# Antibody mutations against the Rieske iron-sulfur subunit

The antibody Fv studied here covers a patch of strands and loops, mixing charged, polar and nonpolar side chains, on the Rieske iron-sulfur subunit of the actinomycete cytochrome bc1 complex. All structures and outcomes below are a structural model's predictions, plausible but unverified by experiment.

Target sequence: MTTTRRQVMAVAAAGAAVPLAACGGSTEQVDSSQPVRIPVADVPEGGGLVMDGVVVTQPSAGEYKAFDARCPHQGCTVSEVTTRAIICPCHGSEFDPQSGDMTQGPATEGLDERTVTVEDDDVVVSRE

Starting design: VH: QVQLQESGPGLVKPSETLSLTCTVSGGSLSNSEWSWIRQPPGKGLEWIGYIHSNRITKYNPSLKSRVTISVDTAKNQFSLNLNSVTAADTAVYYCARLNREWDDDTGRQYENAVWGQGTPVTVSS VL: DIVMTQSPLSLPVTPGEPASMSCRSSQSLLLSNGNSFLDWYLQKPGQSPQLLIYLGSNRASGVSDRFSGSGSGTNFTLKISRVEAEDVGVYYCMQTYSDPYTFGPGTKVDIK

This is the structural model for those sequences.
Amino acid sequence: MTTTRRQVMAVAAAGAAVPLAACGGSTEQVDSSQPVRIPVADVPEGGGLVMDGVVVTQPSAGEYKAFDARCPHQGCTVSEVTTRAIICPCHGSEFDPQSGDMTQGPATEGLDERTVTVEDDDVVVSRE
Amino acid sequence: QVQLQESGPGLVKPSETLSLTCTVSGGSLSNSEWSWIRQPPGKGLEWIGYIHSNRITKYNPSLKSRVTISVDTAKNQFSLNLNSVTAADTAVYYCARLNREWDDDTGRQYENAVWGQGTPVTVSS
Amino acid sequence: DIVMTQSPLSLPVTPGEPASMSCRSSQSLLLSNGNSFLDWYLQKPGQSPQLLIYLGSNRASGVSDRFSGSGSGTNFTLKISRVEAEDVGVYYCMQTYSDPYTFGPGTKVDIK
């Protein structure tokens, strides 16, 4: 398979793999309460990565920030991180990669912060 | 309707600080990139940096060690300080509001850029 | 830094004729929504820059429909369908994708 697919392990105990939300015909369950793990090598300095509902930025070398990827304007997922901004593609809202604060509307508030830690070679982001 | 006007000294001695002010009329300091751009004689444009109304700043790395941009909301002004100037800092200095806005009525993003007239600054002893 | 280049650097024109100039960026300026963060400015002699085209292809308010912008990503074109004497000046492209914002070196348009 050419498309990368996340392995979903049965998580909610009671005993089963959980059905997929996205494409994929087989079994798939995503427990969104699990932290998101992103290899450090995948988060560019001066940029970032959007994955599994979070956006992770590296505004300066070794400094990682994380936010909910959901734009507060109308719930679109942000799509790009540049040295200047986290950008929502739907209506052009922008947010500061360091603080998550809104820098360009139509959003009127910033992105919700998420706790981020570095474990071994991974950036680990909470979903809370 | 928003208008920007630069003010400050036209002559600055080497090693001193260049201080310029941009006065905004016809609107308030909000939701925009309040920017400084310069143009040396006979040359192209160089972005210096901007400040947002929430005080977030971005500076050109080539000038970052010498530049401060600040805002005074009571006076509806934003300012440029450039330290330790040399002859290479001789230029026309422009202030500008650079902004992209969303128009709900048309369902489109548009840009709303306003520039001042520019103020020439010479660095000379 | 995103490097912007423009060609030609000097463009002699004849009034009534079309004119075309190009701008290239060292990396893509394209967003997933299809917009490119590329603006065109005209600086007439003795004046401050004025915005002509934004987000790759949109005319700014009050700009003649003789001006059109096209292109995407790294390669952009500004066209003037019929040159007029008041079109003389230097045309700059500017990227606002990432800081530092950078301008091209300009295309100087003069009457032949």

Binder residues are marked HC (heavy chain) or LC (light chain) and numbered sequentially along each chain. Each step is compared with the working design, the best one so far.

## LC Asp99 to Thr

Problem: In CDR-L3, LC Asp99 hydrogen-bonds to target Thr83 and rests against Arg84. Can threonine take its place?

Solution: The variant ranks far worse, with no reliable placement on the target. Threonine probably cannot reproduce the carboxylate's hydrogen bonding or its negative charge beside the arginine.

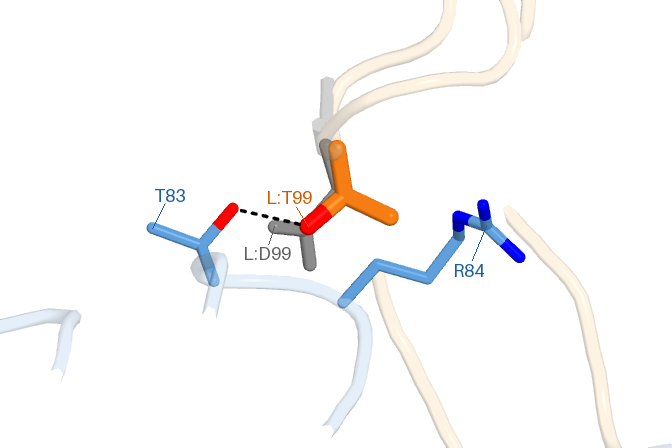
LC Asp99 to Thr by target Thr83 and Arg84, with the old side chain gray, the new one orange and the target blue. Only one of the repeated predictions is pictured each time, with dashes for its possible hydrogen bonds; some don't hold up in repeat predictions, and the text doesn't count them.

## LC Leu31 to Tyr and LC Asp99 to Ser

Problem: LC Leu31, in CDR-L1, lies against target Glu80 and Ile87. What if it becomes tyrosine while LC Asp99, the partner of target Thr83, becomes serine?

Solution: This pair also ranks far worse, and its position is uncertain. Crowding by the ring or loss of the carboxylate could be responsible.

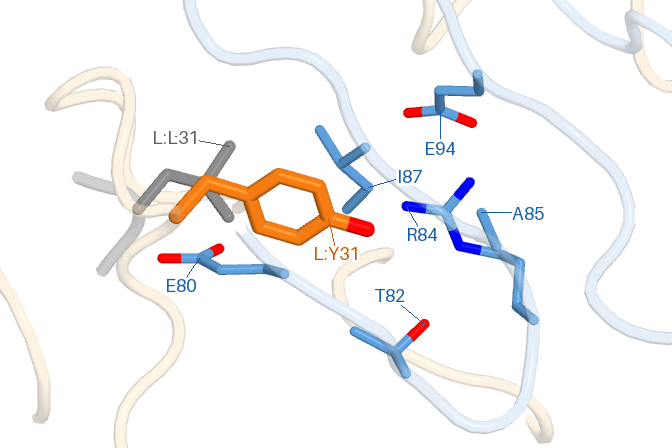
LC Leu31 to Tyr, overlaid on the earlier pose, near target Glu80 and Ile87.

## HC Asp105 to Glu

Problem: HC Asp105, in CDR-H3, has no lasting contact with the target. Does lengthening it to glutamate matter?

Solution: It ranks better and becomes the working design. The contacts do not explain why: glutamate makes no steady contact either, and LC Tyr97 loses a backbone hydrogen bond to target Arg84.

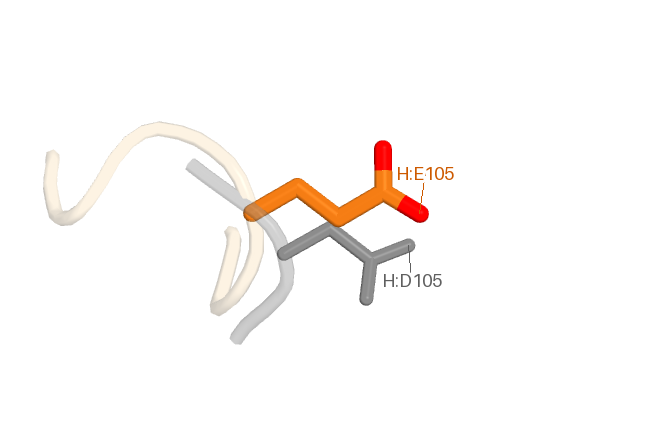
HC Asp105 to Glu, with no target residue close enough to draw.

## HC Asn54 to Ser and LC Tyr97 to Trp

Problem: HC Asn54, in CDR-H2, hydrogen-bonds to the backbone of target Met102. LC Tyr97, in CDR-L3, bonds to target Glu80 and Thr82. How do serine and tryptophan, respectively, fare?

Solution: Together they rank worse. Serine loses touch with the target, while tryptophan keeps the backbone bond to Thr82 but only leans on Glu80. Either lost hydrogen bond might contribute.

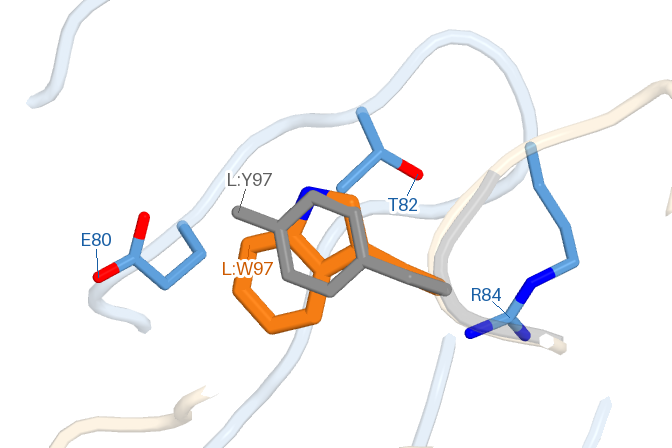
LC Tyr97 to Trp beside target Glu80, Thr82 and Arg84.

## HC His52 to Ile

Problem: HC His52, in CDR-H2, sits against target Thr103. What does isoleucine do here?

Solution: The mutation ranks better and is kept. Isoleucine holds the same contact, perhaps suiting the threonine's methyl group better. HC Arg55 gains a salt bridge to target Asp101 and LC Tyr97 regains its bond to Arg84, although HC Asn54 lets go of Met102.

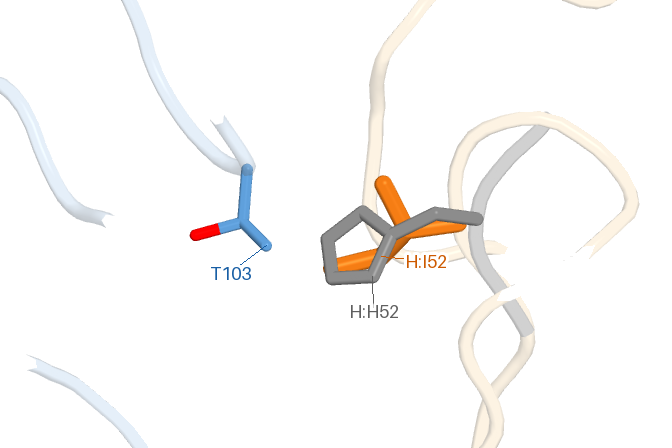
HC His52 to Ile next to target Thr103.

## LC Asn33 to Glu

Problem: LC Asn33, in CDR-L1, touches target Pro89 and hydrogen-bonds to its backbone. Will glutamate serve?

Solution: The design ranks far worse. Glutamate finds no steady partner, the binder shifts, and LC Ser32 loses its bond to target Ser79. A likely cause is that a carboxylate cannot donate a hydrogen bond to proline's carbonyl.

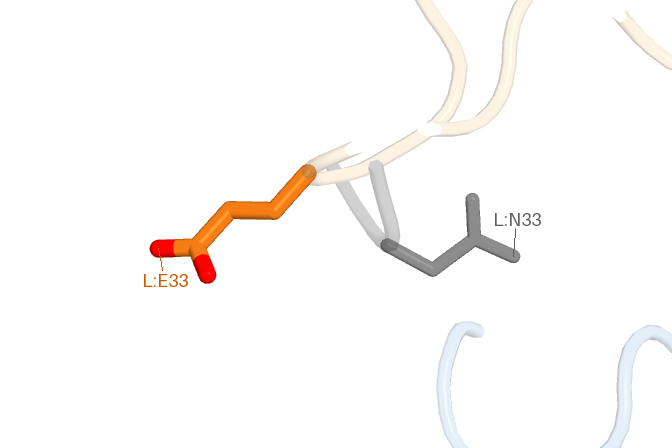
LC Asn33 to Glu, with the old binder overlaid on the new pose and no target residue within drawing range.

## HC Asn31 to Leu and LC Leu31 to Ile

Problem: HC Asn31, in CDR-H1, touches target Met102, and LC Leu31 meets target Glu80 and Ile87. What follows from leucine at the first and isoleucine at the second?

Solution: The pair ranks better, and both are carried forward. HC Leu31 spreads across target Met102, Thr103 and Gln104, LC Ile31 keeps the earlier partners, and LC Phe37 gains contact with Arg84. Broader nonpolar packing may help, but neither mutation can be credited alone.

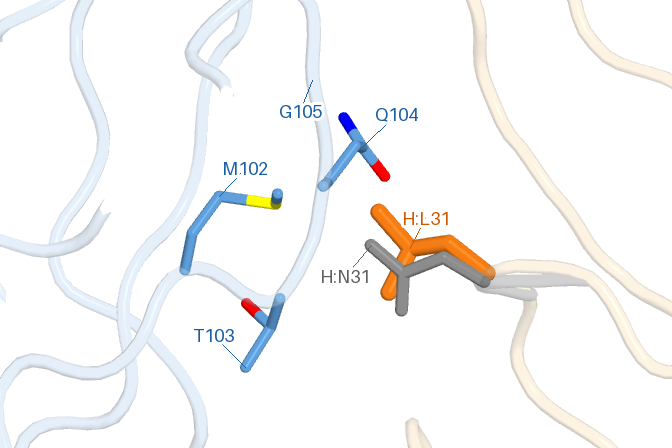
HC Asn31 to Leu alongside target Met102, Thr103 and Gln104.

## LC Asn33 to Phe

Problem: Can an aromatic ring replace LC Asn33 and its hydrogen bond to target Pro89?

Solution: Phenylalanine ranks far worse. It lies against target Ile87 and Pro89 but, like glutamate, has no side-chain donor, which suggests that the bond matters more than added packing.

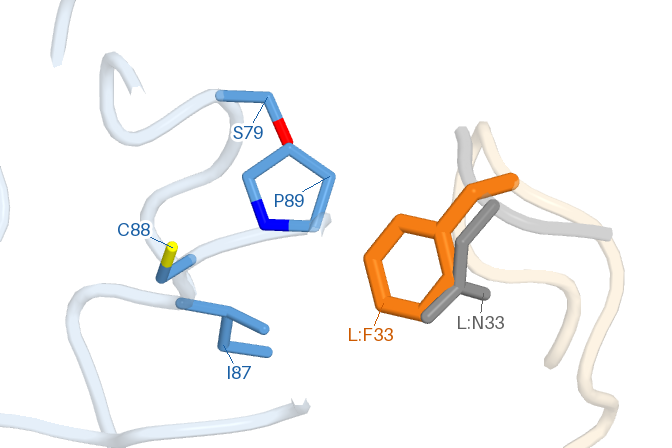
LC Asn33 to Phe near target Ile87 and Pro89.

## HC Leu31 to Ser and LC Phe37 to Arg

Problem: HC Leu31 covers target Met102 through Gln104, and LC Phe37, in CDR-L1, presses against target Arg84 and Ile87. What happens with serine and arginine, respectively?

Solution: The combination ranks far worse. Serine makes no lasting contact. Arginine forms a salt bridge with target Glu94 but brings positive charge near Arg84. Although other binder residues gain bonds to Arg84, losing packing at both sites probably outweighs them.

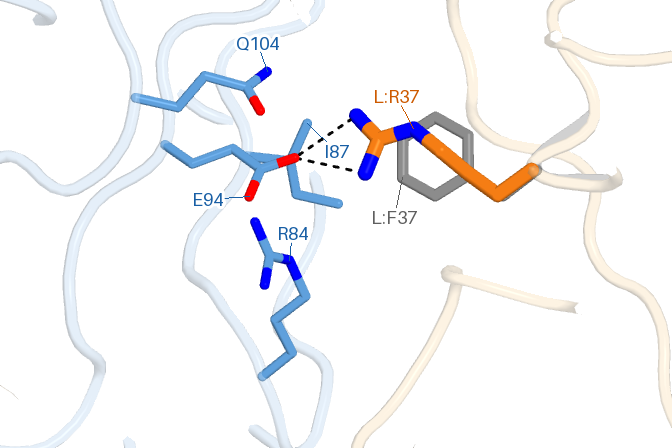
LC Phe37 to Arg among target Arg84, Ile87 and Glu94.

## LC Phe37 to Ile

Problem: Is a smaller nonpolar side chain enough where LC Phe37 meets target Arg84 and Ile87?

Solution: Isoleucine ranks far worse. It only grazes those residues, and HC Lys58 and LC Asp99 each lose a contact with Arg84. The ring's reach and flat face appear to matter.

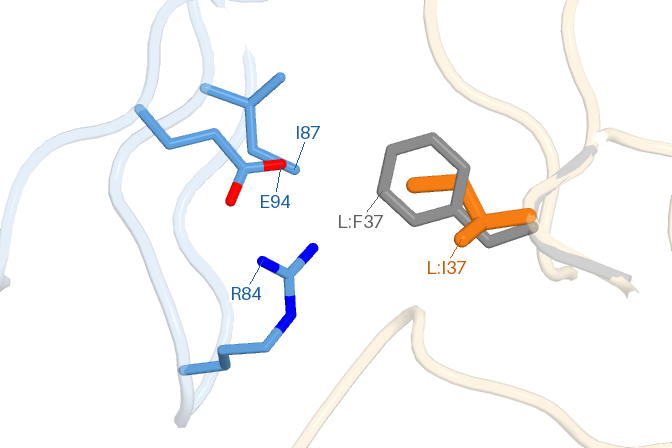
LC Phe37 to Ile facing target Arg84 and Ile87.

## HC Arg100 to Lys and LC Tyr97 to Asp

Problem: HC Arg100, in CDR-H3, forms a salt bridge with target Glu94, close to Arg84. LC Tyr97 rests on target Thr82 and makes backbone bonds to it and Arg84. Can lysine and aspartate stand in?

Solution: They rank far worse, and no dependable pose emerges. Lysine may pair less well with Glu94, or aspartate may be repelled by target Glu80.

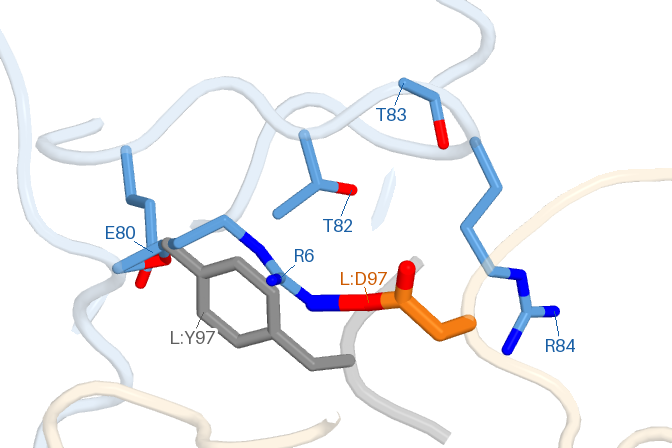
LC Tyr97 to Asp near target Glu80, Thr82 and Arg84.

## HC Arg100 to Asn

Problem: What if neutral asparagine replaces HC Arg100, which is attracted to target Glu94 but shares the charge of nearby Arg84?

Solution: The result ranks far worse, without a trustworthy placement. The salt bridge seems to be worth more than any relief from repulsion.

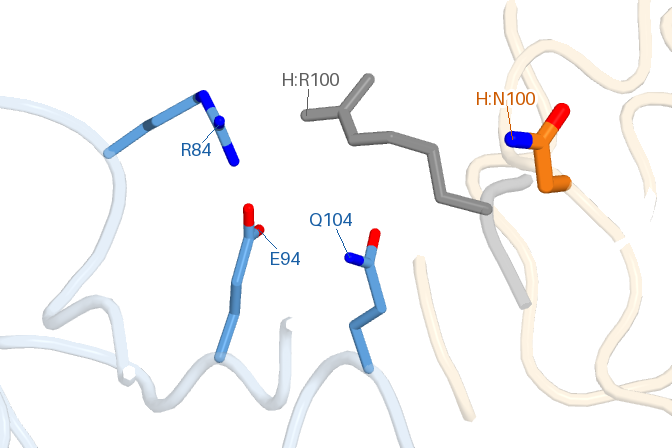
HC Arg100 to Asn, overlaid on the earlier pose, by target Arg84, Glu94 and Gln104.

## LC Tyr97 to Trp

Problem: LC Tyr97 lies on target Thr82, with backbone bonds to Thr82 and Arg84. How does tryptophan do by itself?

Solution: It ranks about the same, so tyrosine stays. Tryptophan preserves those contacts and reaches target Glu80, while LC Phe37 loses touch with Arg84. This hints that HC Ser54 caused the earlier pair's decline, though the working design has since changed.

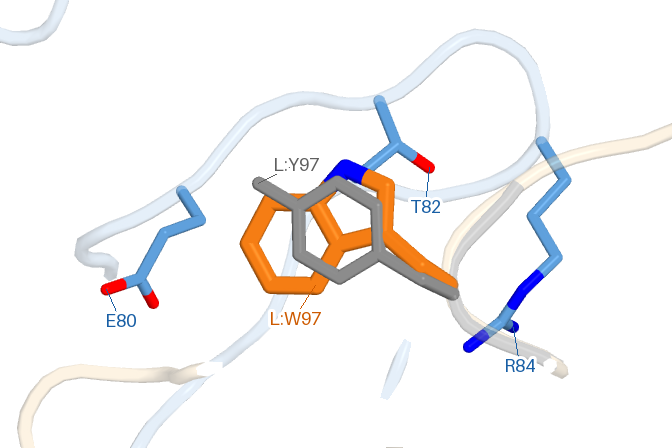
LC Tyr97 to Trp with target Glu80, Thr82 and Arg84.

## HC Trp102 to Tyr and LC Ile31 to Tyr

Problem: HC Trp102, in CDR-H3, nestles against target His91 and Pro106, and LC Ile31 against target Glu80 and Ile87. Does tyrosine suit both sites?

Solution: The variant ranks far worse and cannot be placed reliably. Tyrosine may be too small at the HC site or too bulky at the LC site, where it has only been tried alongside another mutation.

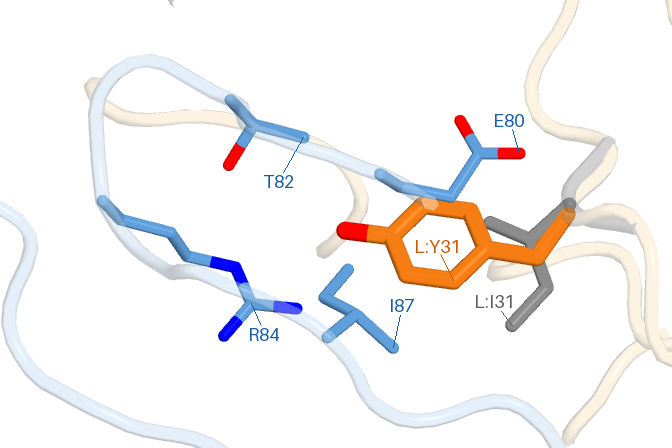
LC Ile31 to Tyr, overlaid on the earlier pose, near target Glu80 and Ile87.

## HC Arg100 to Lys and LC Phe37 to Glu

Problem: HC Arg100 pairs with target Glu94, and LC Phe37 contacts target Arg84 and Ile87. How do lysine and glutamate, respectively, compare?

Solution: These mutations rank far worse. Lysine touches target Gln104 but loses the salt bridge. Glutamate pairs with Arg84 yet sits near the equally negative Glu94. With opposite target charges so close, attracting one may mean repelling the other.

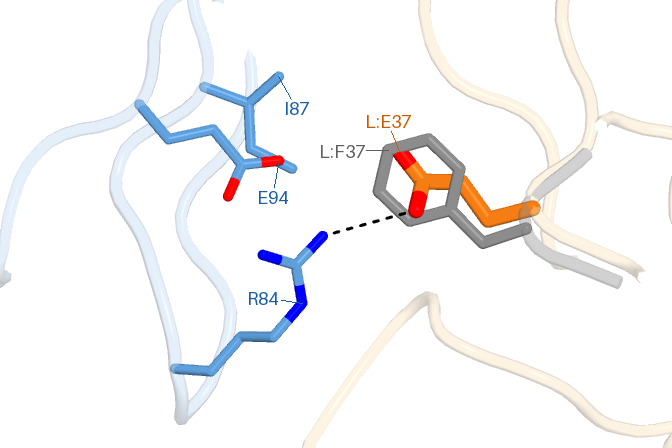
LC Phe37 to Glu among target Arg84, Ile87 and Glu94.

## HC Arg55 to Phe

Problem: HC Arg55, in CDR-H2, forms a salt bridge with target Asp101. What does phenylalanine offer instead?

Solution: It ranks worse. The ring merely brushes Asp101, and the lost charge pair is the probable cost.

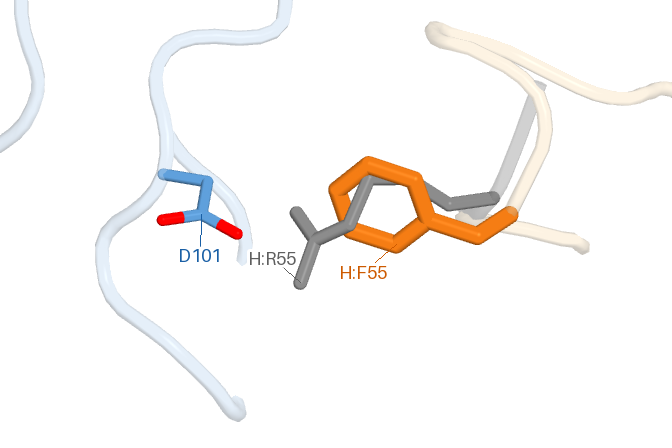
HC Arg55 to Phe beside target Asp101.

## The resulting design

The best design carries HC Asn31 to Leu, HC His52 to Ile, HC Asp105 to Glu and LC Leu31 to Ile. It ranks far better than the start, with a confidently predicted interface.

Final sequence: VH: QVQLQESGPGLVKPSETLSLTCTVSGGSLSLSEWSWIRQPPGKGLEWIGYIISNRITKYNPSLKSRVTISVDTAKNQFSLNLNSVTAADTAVYYCARLNREWDDETGRQYENAVWGQGTPVTVSS VL: DIVMTQSPLSLPVTPGEPASMSCRSSQSLLISNGNSFLDWYLQKPGQSPQLLIYLGSNRASGVSDRFSGSGSGTNFTLKISRVEAEDVGVYYCMQTYSDPYTFGPGTKVDIK

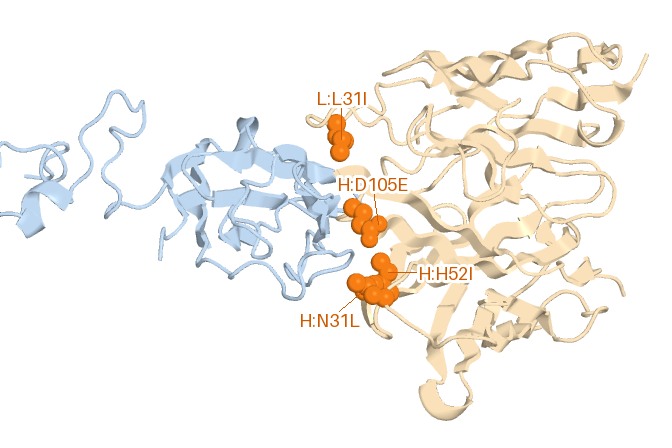
The whole final complex, with the target pale blue, the binder pale orange and the mutated side chains as orange spheres.

## What this target wants from a binder

Around target Thr82 to Glu94, the predictions favor aspartate at LC 99 for Thr83 and Arg84, phenylalanine at LC 37 against Arg84 and Ile87, asparagine at LC 33 for the Pro89 backbone, and arginine at HC 100 for Glu94. LC 97 accepts tyrosine or tryptophan.

Along target Met102 to Gln104, they favor aliphatic side chains: isoleucine at HC 52 and, less certainly, leucine at HC 31. Arginine at HC 55 suits target Asp101. Tryptophan at HC 102 and an aliphatic residue at LC 31 look worth keeping, though both are tested only in pairs.

The predictions argue against trading a hydrogen bond or salt bridge for bulk, shrinking LC Phe37, or replacing that ring with a charge between target Arg84 and Glu94.